Substitutions in a minibinder against a dienelactone hydrolase domain-containing protein

The target was a dienelactone hydrolase domain-containing protein from Agaricales.

Target sequence: MSCPSCIEGEILPGEPVGSIQADFNGAYLSPGPPSKTGRGRAVIVCTDVFGLAIPNPKLVADRLASRLECDVWIPDYFAGLIRNRPAVVDGRLASFFSLLKEKKNYDKLGAVGYCFGGSACIRLGATDFVQSIIVCHPGPYTFAEVRKVKVPSAWVCAEIDYTVPDHKRIATEAEYAKRKGTEQFVDYEFKVYKGTSHGFACRPDTKYPEIAEAFEQAIDQKVAWFEKTLPVS

Starting minibinder, 86 residues: MSEETKEKVLEVLKKNLAELDPNVPAIERFSPSESGIGTLVARAPDGKIYMQFFLADDEKATVFFTTFKVDEDGPAYFESYTADLN

Folding the sequences together gives this model.
Amino acid sequence: MSCPSCIEGEILPGEPVGSIQADFNGAYLSPGPPSKTGRGRAVIVCTDVFGLAIPNPKLVADRLASRLECDVWIPDYFAGLIRNRPAVVDGRLASFFSLLKEKKNYDKLGAVGYCFGGSACIRLGATDFVQSIIVCHPGPYTFAEVRKVKVPSAWVCAEIDYTVPDHKRIATEAEYAKRKGTEQFVDYEFKVYKGTSHGFACRPDTKYPEIAEAFEQAIDQKVAWFEKTLPVS
Amino acid sequence: MSEETKEKVLEVLKKNLAELDPNVPAIERFSPSESGIGTLVARAPDGKIYMQFFLADDEKATVFFTTFKVDEDGPAYFESYTADLN
Repeated sequence: MSCPSCIEGEILPGEPVGSIQADFNGAYLSPGPPSKTGRGRAVIVCTDVFGLAIPNPKLVADRLASRLECDVWIPDYFAGLIRNRPAVVDGRLASFFSLLKEKKNYDKLGAVGYCFGGSACIRLGATDFVQSIIVCHPGPYTFAEVRKVKVPSAWVCAEIDYTVPDHKRIATEAEYAKRKGTEQFVDYEFKVYKGTSHGFACRPDTKYPEIAEAFEQAIDQKVAWFEKTLPVS
Repeated sequence: MSEETKEKVLEVLKKNLAELDPNVPAIERFSPSESGIGTLVARAPDGKIYMQFFLADDEKATVFFTTFKVDEDGPAYFESYTADLN
């Protein structure tokens, strides 16, 4: 049975357990367990257009911090402003990574992003800031941006997605596959979640059991990917 | 959100689309939720697709929203707005 509301989002229930960090430009931090601090990895969550105005990214960050036993950060790259072109957001991300380098001791960083933040993660994958990315039902992106990605990449794909129709997803995966046998090849995976639409990995409407299950499976994919690509010693 | 708020949000979103595209995109989906978060998808006669993401606040009678123009091989420019519903 089709789910007419599958493209709509919902606010997740629950209370975030982390806190806003004023000395990191208002970023949210979900800390890893105290016994795991200094393990050398952290994960950055790049939000959709709602930013920190809804609890969803904080609740997902809390889940990832618990499962990966590491710090998970959500930069406030909109900074309360209404004009958020990719170049401006990327500048705020670069500033945030500079603060992490100055004030923290991480040696491995991953990024995971949703919608707008998924597009941001593709661009981050071309930088030296992060060593692994997870792209969840991204917003608009170019094949030129994909070709510049130089880190292991997992893609969490919605089955029904106006921004990434099937032919674009297939062509995107082909860009990764073309590098096989070259020095530019990176590990990658694409997983399409049946019955889902854009937003399911961060704004699921959990009254639909199949959407709730896909959301949980996408979290499992994210955890498995970062465990593999951001190993701790 | 209330049915009245849903109707007011829809009118704000339609107005924004008409300002962006003179060919008046037709709405294909309008998916508000009980919490006030939602999406809208519209298609212009020439095939251009717009997606709008919104968060309505019944108490403040406002809606925060962002409009994306979906392009097959290009980044979409977007701006976010807050509009009064009254």

Every structure and binding outcome described here was predicted by computation, and none was measured.

The first candidate carried F54Y, in the binder's third strand, where the phenylalanine only grazed target F50. Predicted binding was unchanged, and the starting design remained the running best. The tyrosine made the same marginal contact, so its hydroxyl probably had little to affect.

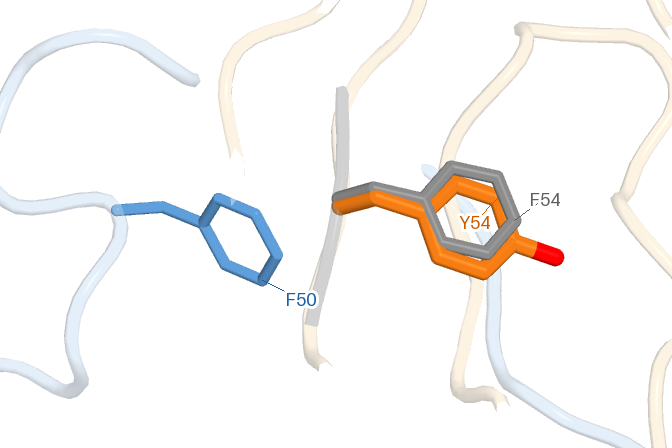
F54Y beside target F50, with the old side chain in gray, the new one in orange and target residues in blue. The close-ups each come from a single predicted structure, whose polar contacts are dashed; the discussion ignores those that don't recur across predictions.

The neighbouring L55, which rested against target F50 and I54, was shortened by L55V. This candidate underperformed in silico by a wide margin. Valine kept F50 but no longer reached I54, and binder F64 also lost F50, among other losses. Leucine's extra length seemed to help hold this hydrophobic cluster together.

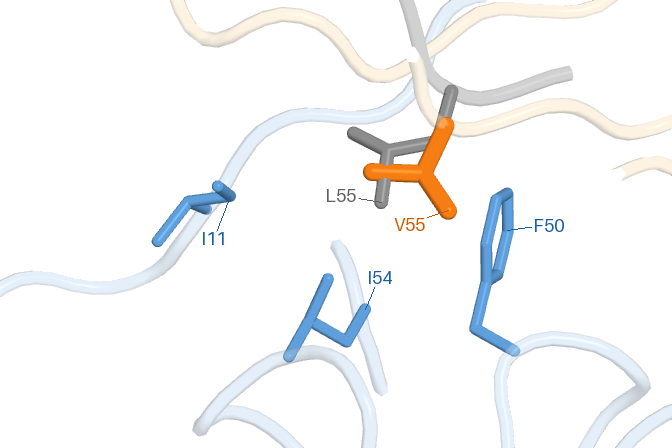
L55V with target I11, F50 and I54.

In the fifth strand, E79A replaced a glutamate that lay along target R83 and formed a salt bridge with it. Predicted binding held level, so the glutamate stayed. Alanine made no lasting contact, and binder Y77 lost target R85. The ion pair apparently contributed little, as can happen when water competes for both charges.

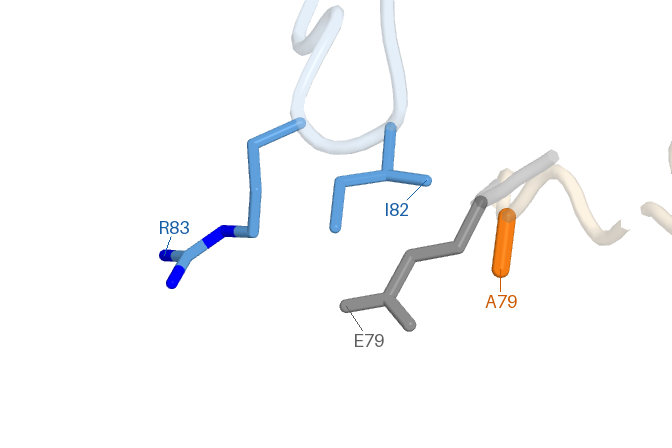
E79A with target I82 and R83.

V70I added a carbon to a binder loop residue in contact with target T163. Predicted binding was improved, and this candidate became the running best. Isoleucine still touched T163, while binder G74 gained a backbone-to-backbone hydrogen bond with target Y141. The larger side chain may have settled the loop in a position that allowed this bond.

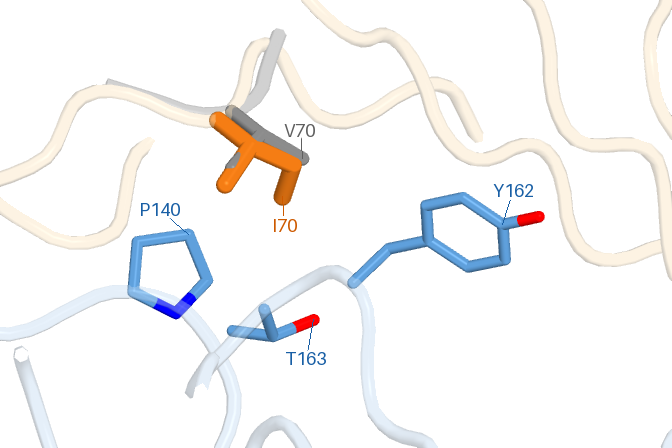
V70I with target P140, Y162 and T163.

S33, in the binder's first strand, was hydrogen-bonded to target E10 before the substitution S33Y. The result underperformed the running best in silico. Tyrosine hydrogen-bonded to target E8 and D205 and also lay against G9 and E10, but the bonds from binder E28 to target Y162 and from binder G74 to target Y141 disappeared. The bulky ring may have shifted the binder, trading distant contacts for local ones.

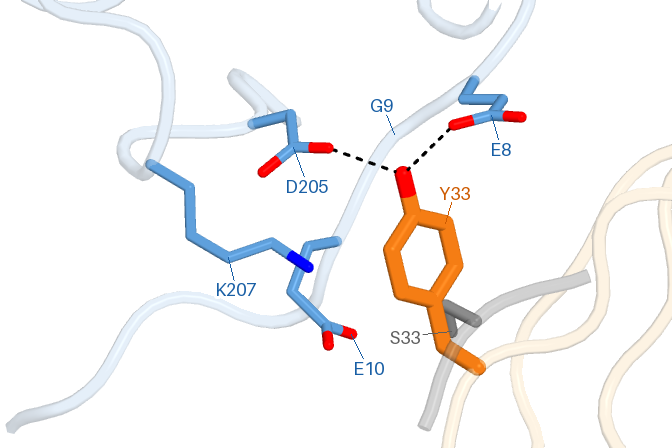
S33Y with target E8, G9, E10, D205 and K207.

F53Y put a hydroxyl on a third-strand ring that sat against target V49, F50 and H198. Predicted binding was reduced. The tyrosine kept those partners and hydrogen-bonded to H198, yet binder I37 and F64 both lost target F50, and the G74 bond broke. Accommodating a polar group in this largely hydrophobic patch probably cost more than the new bond returned.

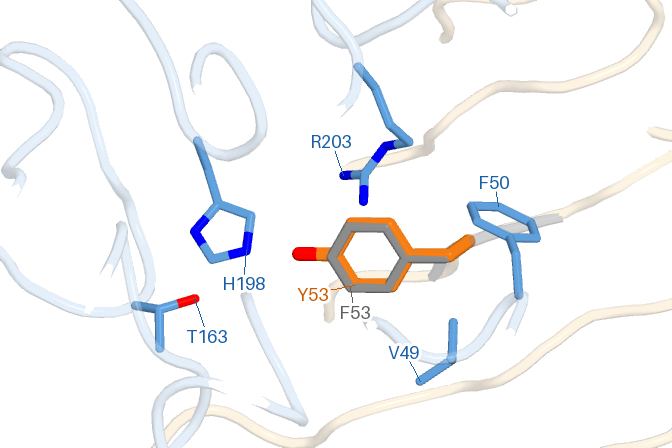
F53Y with target V49, F50, T163, H198 and R203.

F68G removed a fourth-strand side chain that touched target V49, F116 and P140. The candidate performed about as well as the running best in silico and was not adopted. Glycine had no persistent contact, but binder F64 now reached target V49 and binder I70 reached target P140. These neighbours may have compensated for the missing ring.

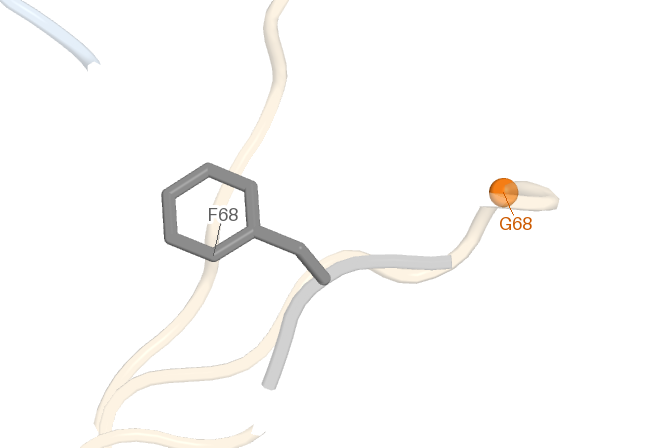
The site of F68G, with the old binder superimposed on the new pose and no target residue near enough to draw.

In the first strand, R29S shortened an arginine that leaned on target I7. Predicted binding fell. Serine only brushed target C3, and although binder T39, V41 and M51 picked up I7, the F64 contact with target F50 and the G74 bond were lost. The long arginine side chain may have helped set the binder's position against the target's N-terminal segment.

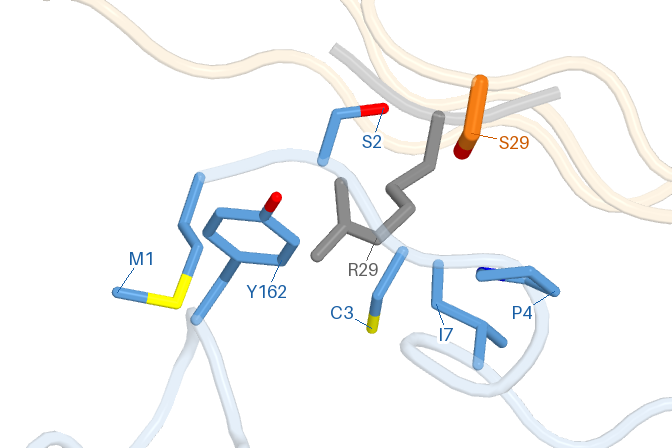
R29S with target residues including C3, P4, I7 and Y162.

The binder loop residue D73 touched target T142 and F143 and hydrogen-bonded to the F143 backbone. With D73Y, predicted binding was reduced. Tyrosine lay against target F143 and H167, but the backbone bond was gone, as was the one made by adjacent G74. A short carboxylate is well suited to accepting a bond from a backbone amide, and the ring evidently could not replace that anchor.

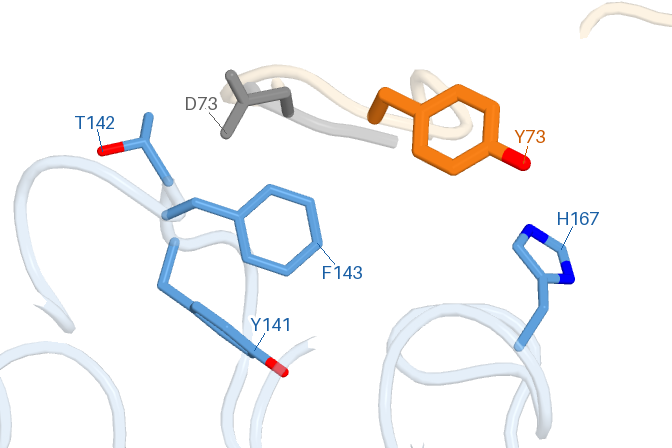
D73Y with target Y141, T142, F143 and H167.

I70H placed a polar ring where the binder's isoleucine met target T163. Predicted binding was unchanged, and isoleucine was retained. Histidine touched target T163 and P165 and hydrogen-bonded to the Y162 backbone, while binder T66 and F68 lost target V49. These and other gains and losses seemed to balance, suggesting that the position had room for different side chains larger than valine.

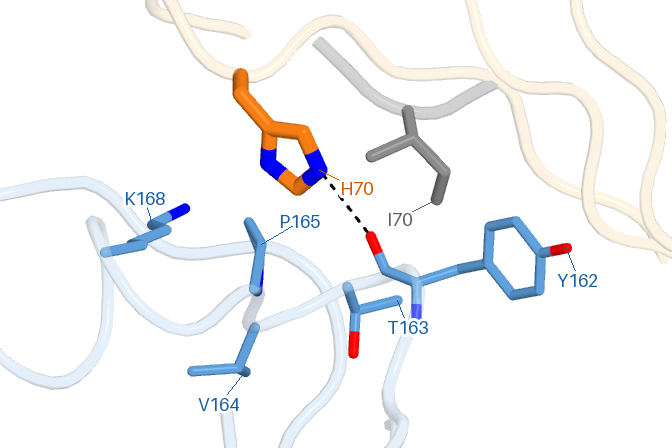
I70H near target Y162, T163 and P165, with the old binder superimposed on the new pose.

E72K reversed the charge of a binder loop residue that touched target H167 and hydrogen-bonded through its backbone to target K168. This candidate underperformed in silico. Lysine held no stable contact, and neighbouring D73 lost its hold on target T142 and F143. Repulsion from K168 plausibly pushed this part of the loop away.

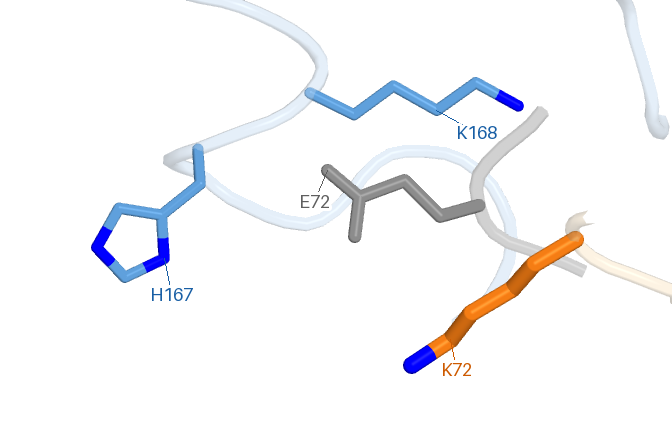
E72K with target H167 and K168.

S35M changed a binder loop serine that hydrogen-bonded to target E10 and touched I11. Predicted binding was much the same, so the running best stood. Methionine lay against both residues, and the backbones of binder M35 and E34 hydrogen-bonded to E10. The E34 carboxylate also came close to that of E10, which may have offset any gain.

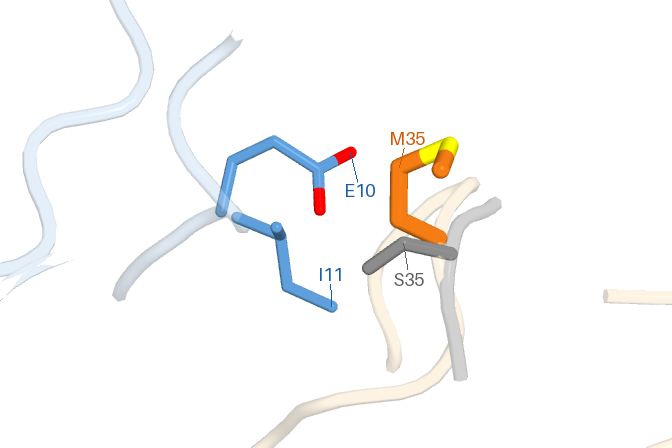
S35M with target E10 and I11.

The binder's F78, in a loop, nestled among target V49, F78, N84 and F116, and F78E exchanged it for an acid. Predicted binding was sharply reduced. Glutamate touched only target P86 and F116, and contacts were lost as far away as binder S35 and E72. A charged group is costly to bury among mostly nonpolar residues, and losing the aromatic anchor probably loosened the wider interface.

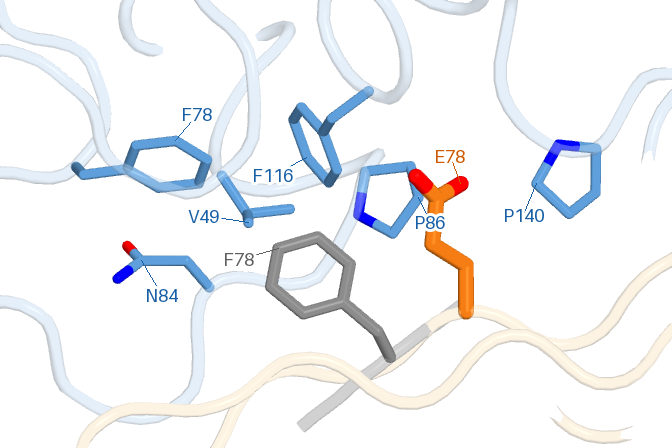
Binder F78E with target V49, F78, N84, P86, F116 and P140.

One position earlier, Y77D replaced a tyrosine that rested on target R85. The candidate outperformed the running best in silico and took its place, carrying V70I along. Aspartate kept the R85 contact and added a salt bridge to target R83. A negative charge likely suited this arginine-rich loop, although the neutral result of E79A showed that pairing with R83 did not matter equally from every position.

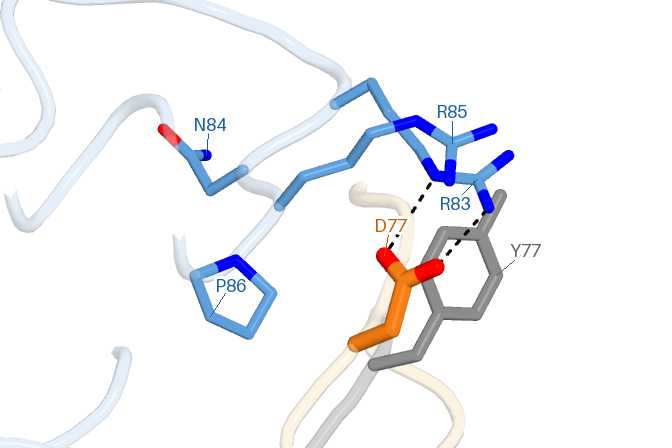
Y77D with target R83, N84, R85 and P86.

E28R was made in the binder's first strand, at a glutamate hydrogen-bonded to target Y162. Predicted binding was reduced. Arginine found no regular partner, and no other contact was lost. The likely cause was the removal of an acceptor for the tyrosine hydroxyl, though the reversed charge may also have contributed.

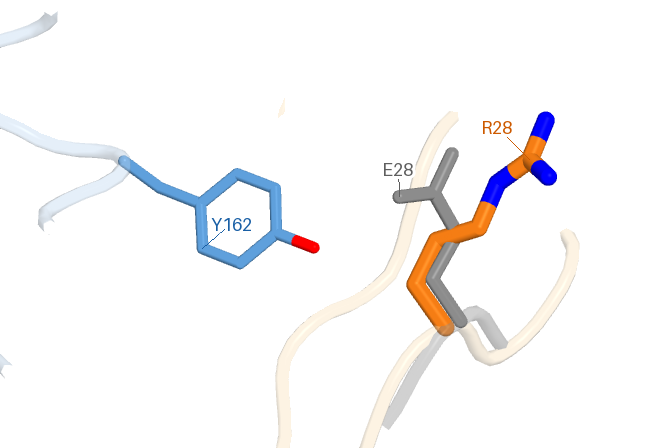
E28R with target Y162.

F54Y was then tried on the new running best, where the binder's F54 still only skimmed target F50. Predicted binding was again unchanged, and phenylalanine stayed. Tyrosine made equally faint contact, consistent with a position peripheral to recognition.

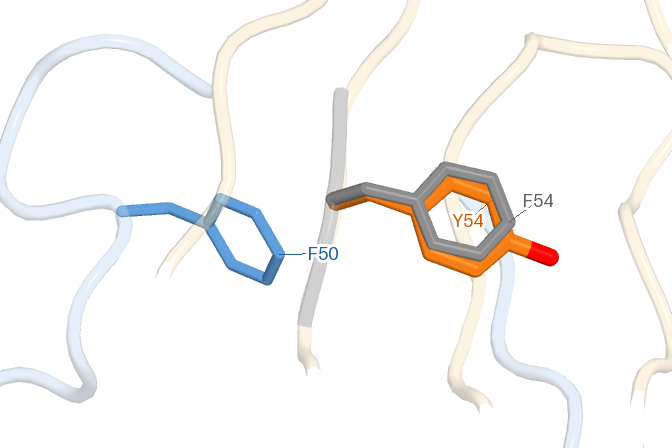
F54Y, in the design carrying V70I and Y77D, beside target F50.

A76Y enlarged a binder loop alanine that sat against target F116 and P140. It underperformed in silico. Tyrosine kept P140 and hydrogen-bonded to target S119 but lost F116, and binder D73 came away from target T142 and F143. The ring was probably too large to fit without displacing the loop.

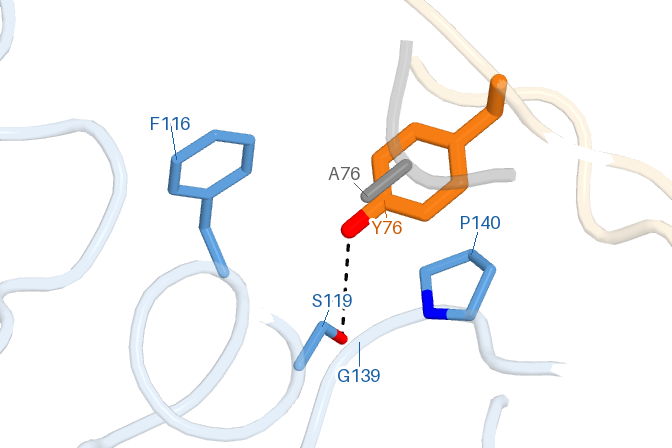
A76Y with target F116, S119, G139 and P140, with the old binder superimposed on the new pose.

The best design overall combined V70I and Y77D. Its predicted binding was improved over the start, and its interface was modelled with confidence.

Final sequence: MSEETKEKVLEVLKKNLAELDPNVPAIERFSPSESGIGTLVARAPDGKIYMQFFLADDEKATVFFTTFKIDEDGPADFESYTADLN

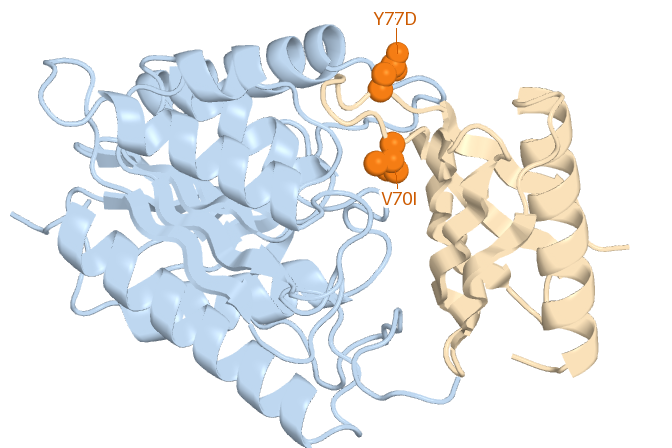
The final complex, with the target in pale blue, the binder in pale orange and the side chains that differ from the start as orange spheres.

The predictions favored a binder that covered the target's hydrophobic surface with well-fitted nonpolar side chains: F78 among target V49, F78 and F116, L55 at target F50, and F53 against target V49, F50 and H198. Charging position 78 and shortening position 55 brought the largest predicted losses, and a hydroxyl at 53 was also disfavored.

Around that core, the predictions favored acids at binder positions 28, 72, 73 and 77, facing target Y162, H167 and K168, the F143 backbone, and R83 and R85, respectively. They preferred isoleucine or histidine to valine at 70, arginine to serine at 29, and small residues at 33 and 76. Binder positions 35, 54, 68 and 79 tolerated the substitutions tried. The changes to avoid were positive charges at 28 and 72, and tyrosines that gained local contacts at the expense of others, especially those tying the binder's D73 and G74 to the target backbone.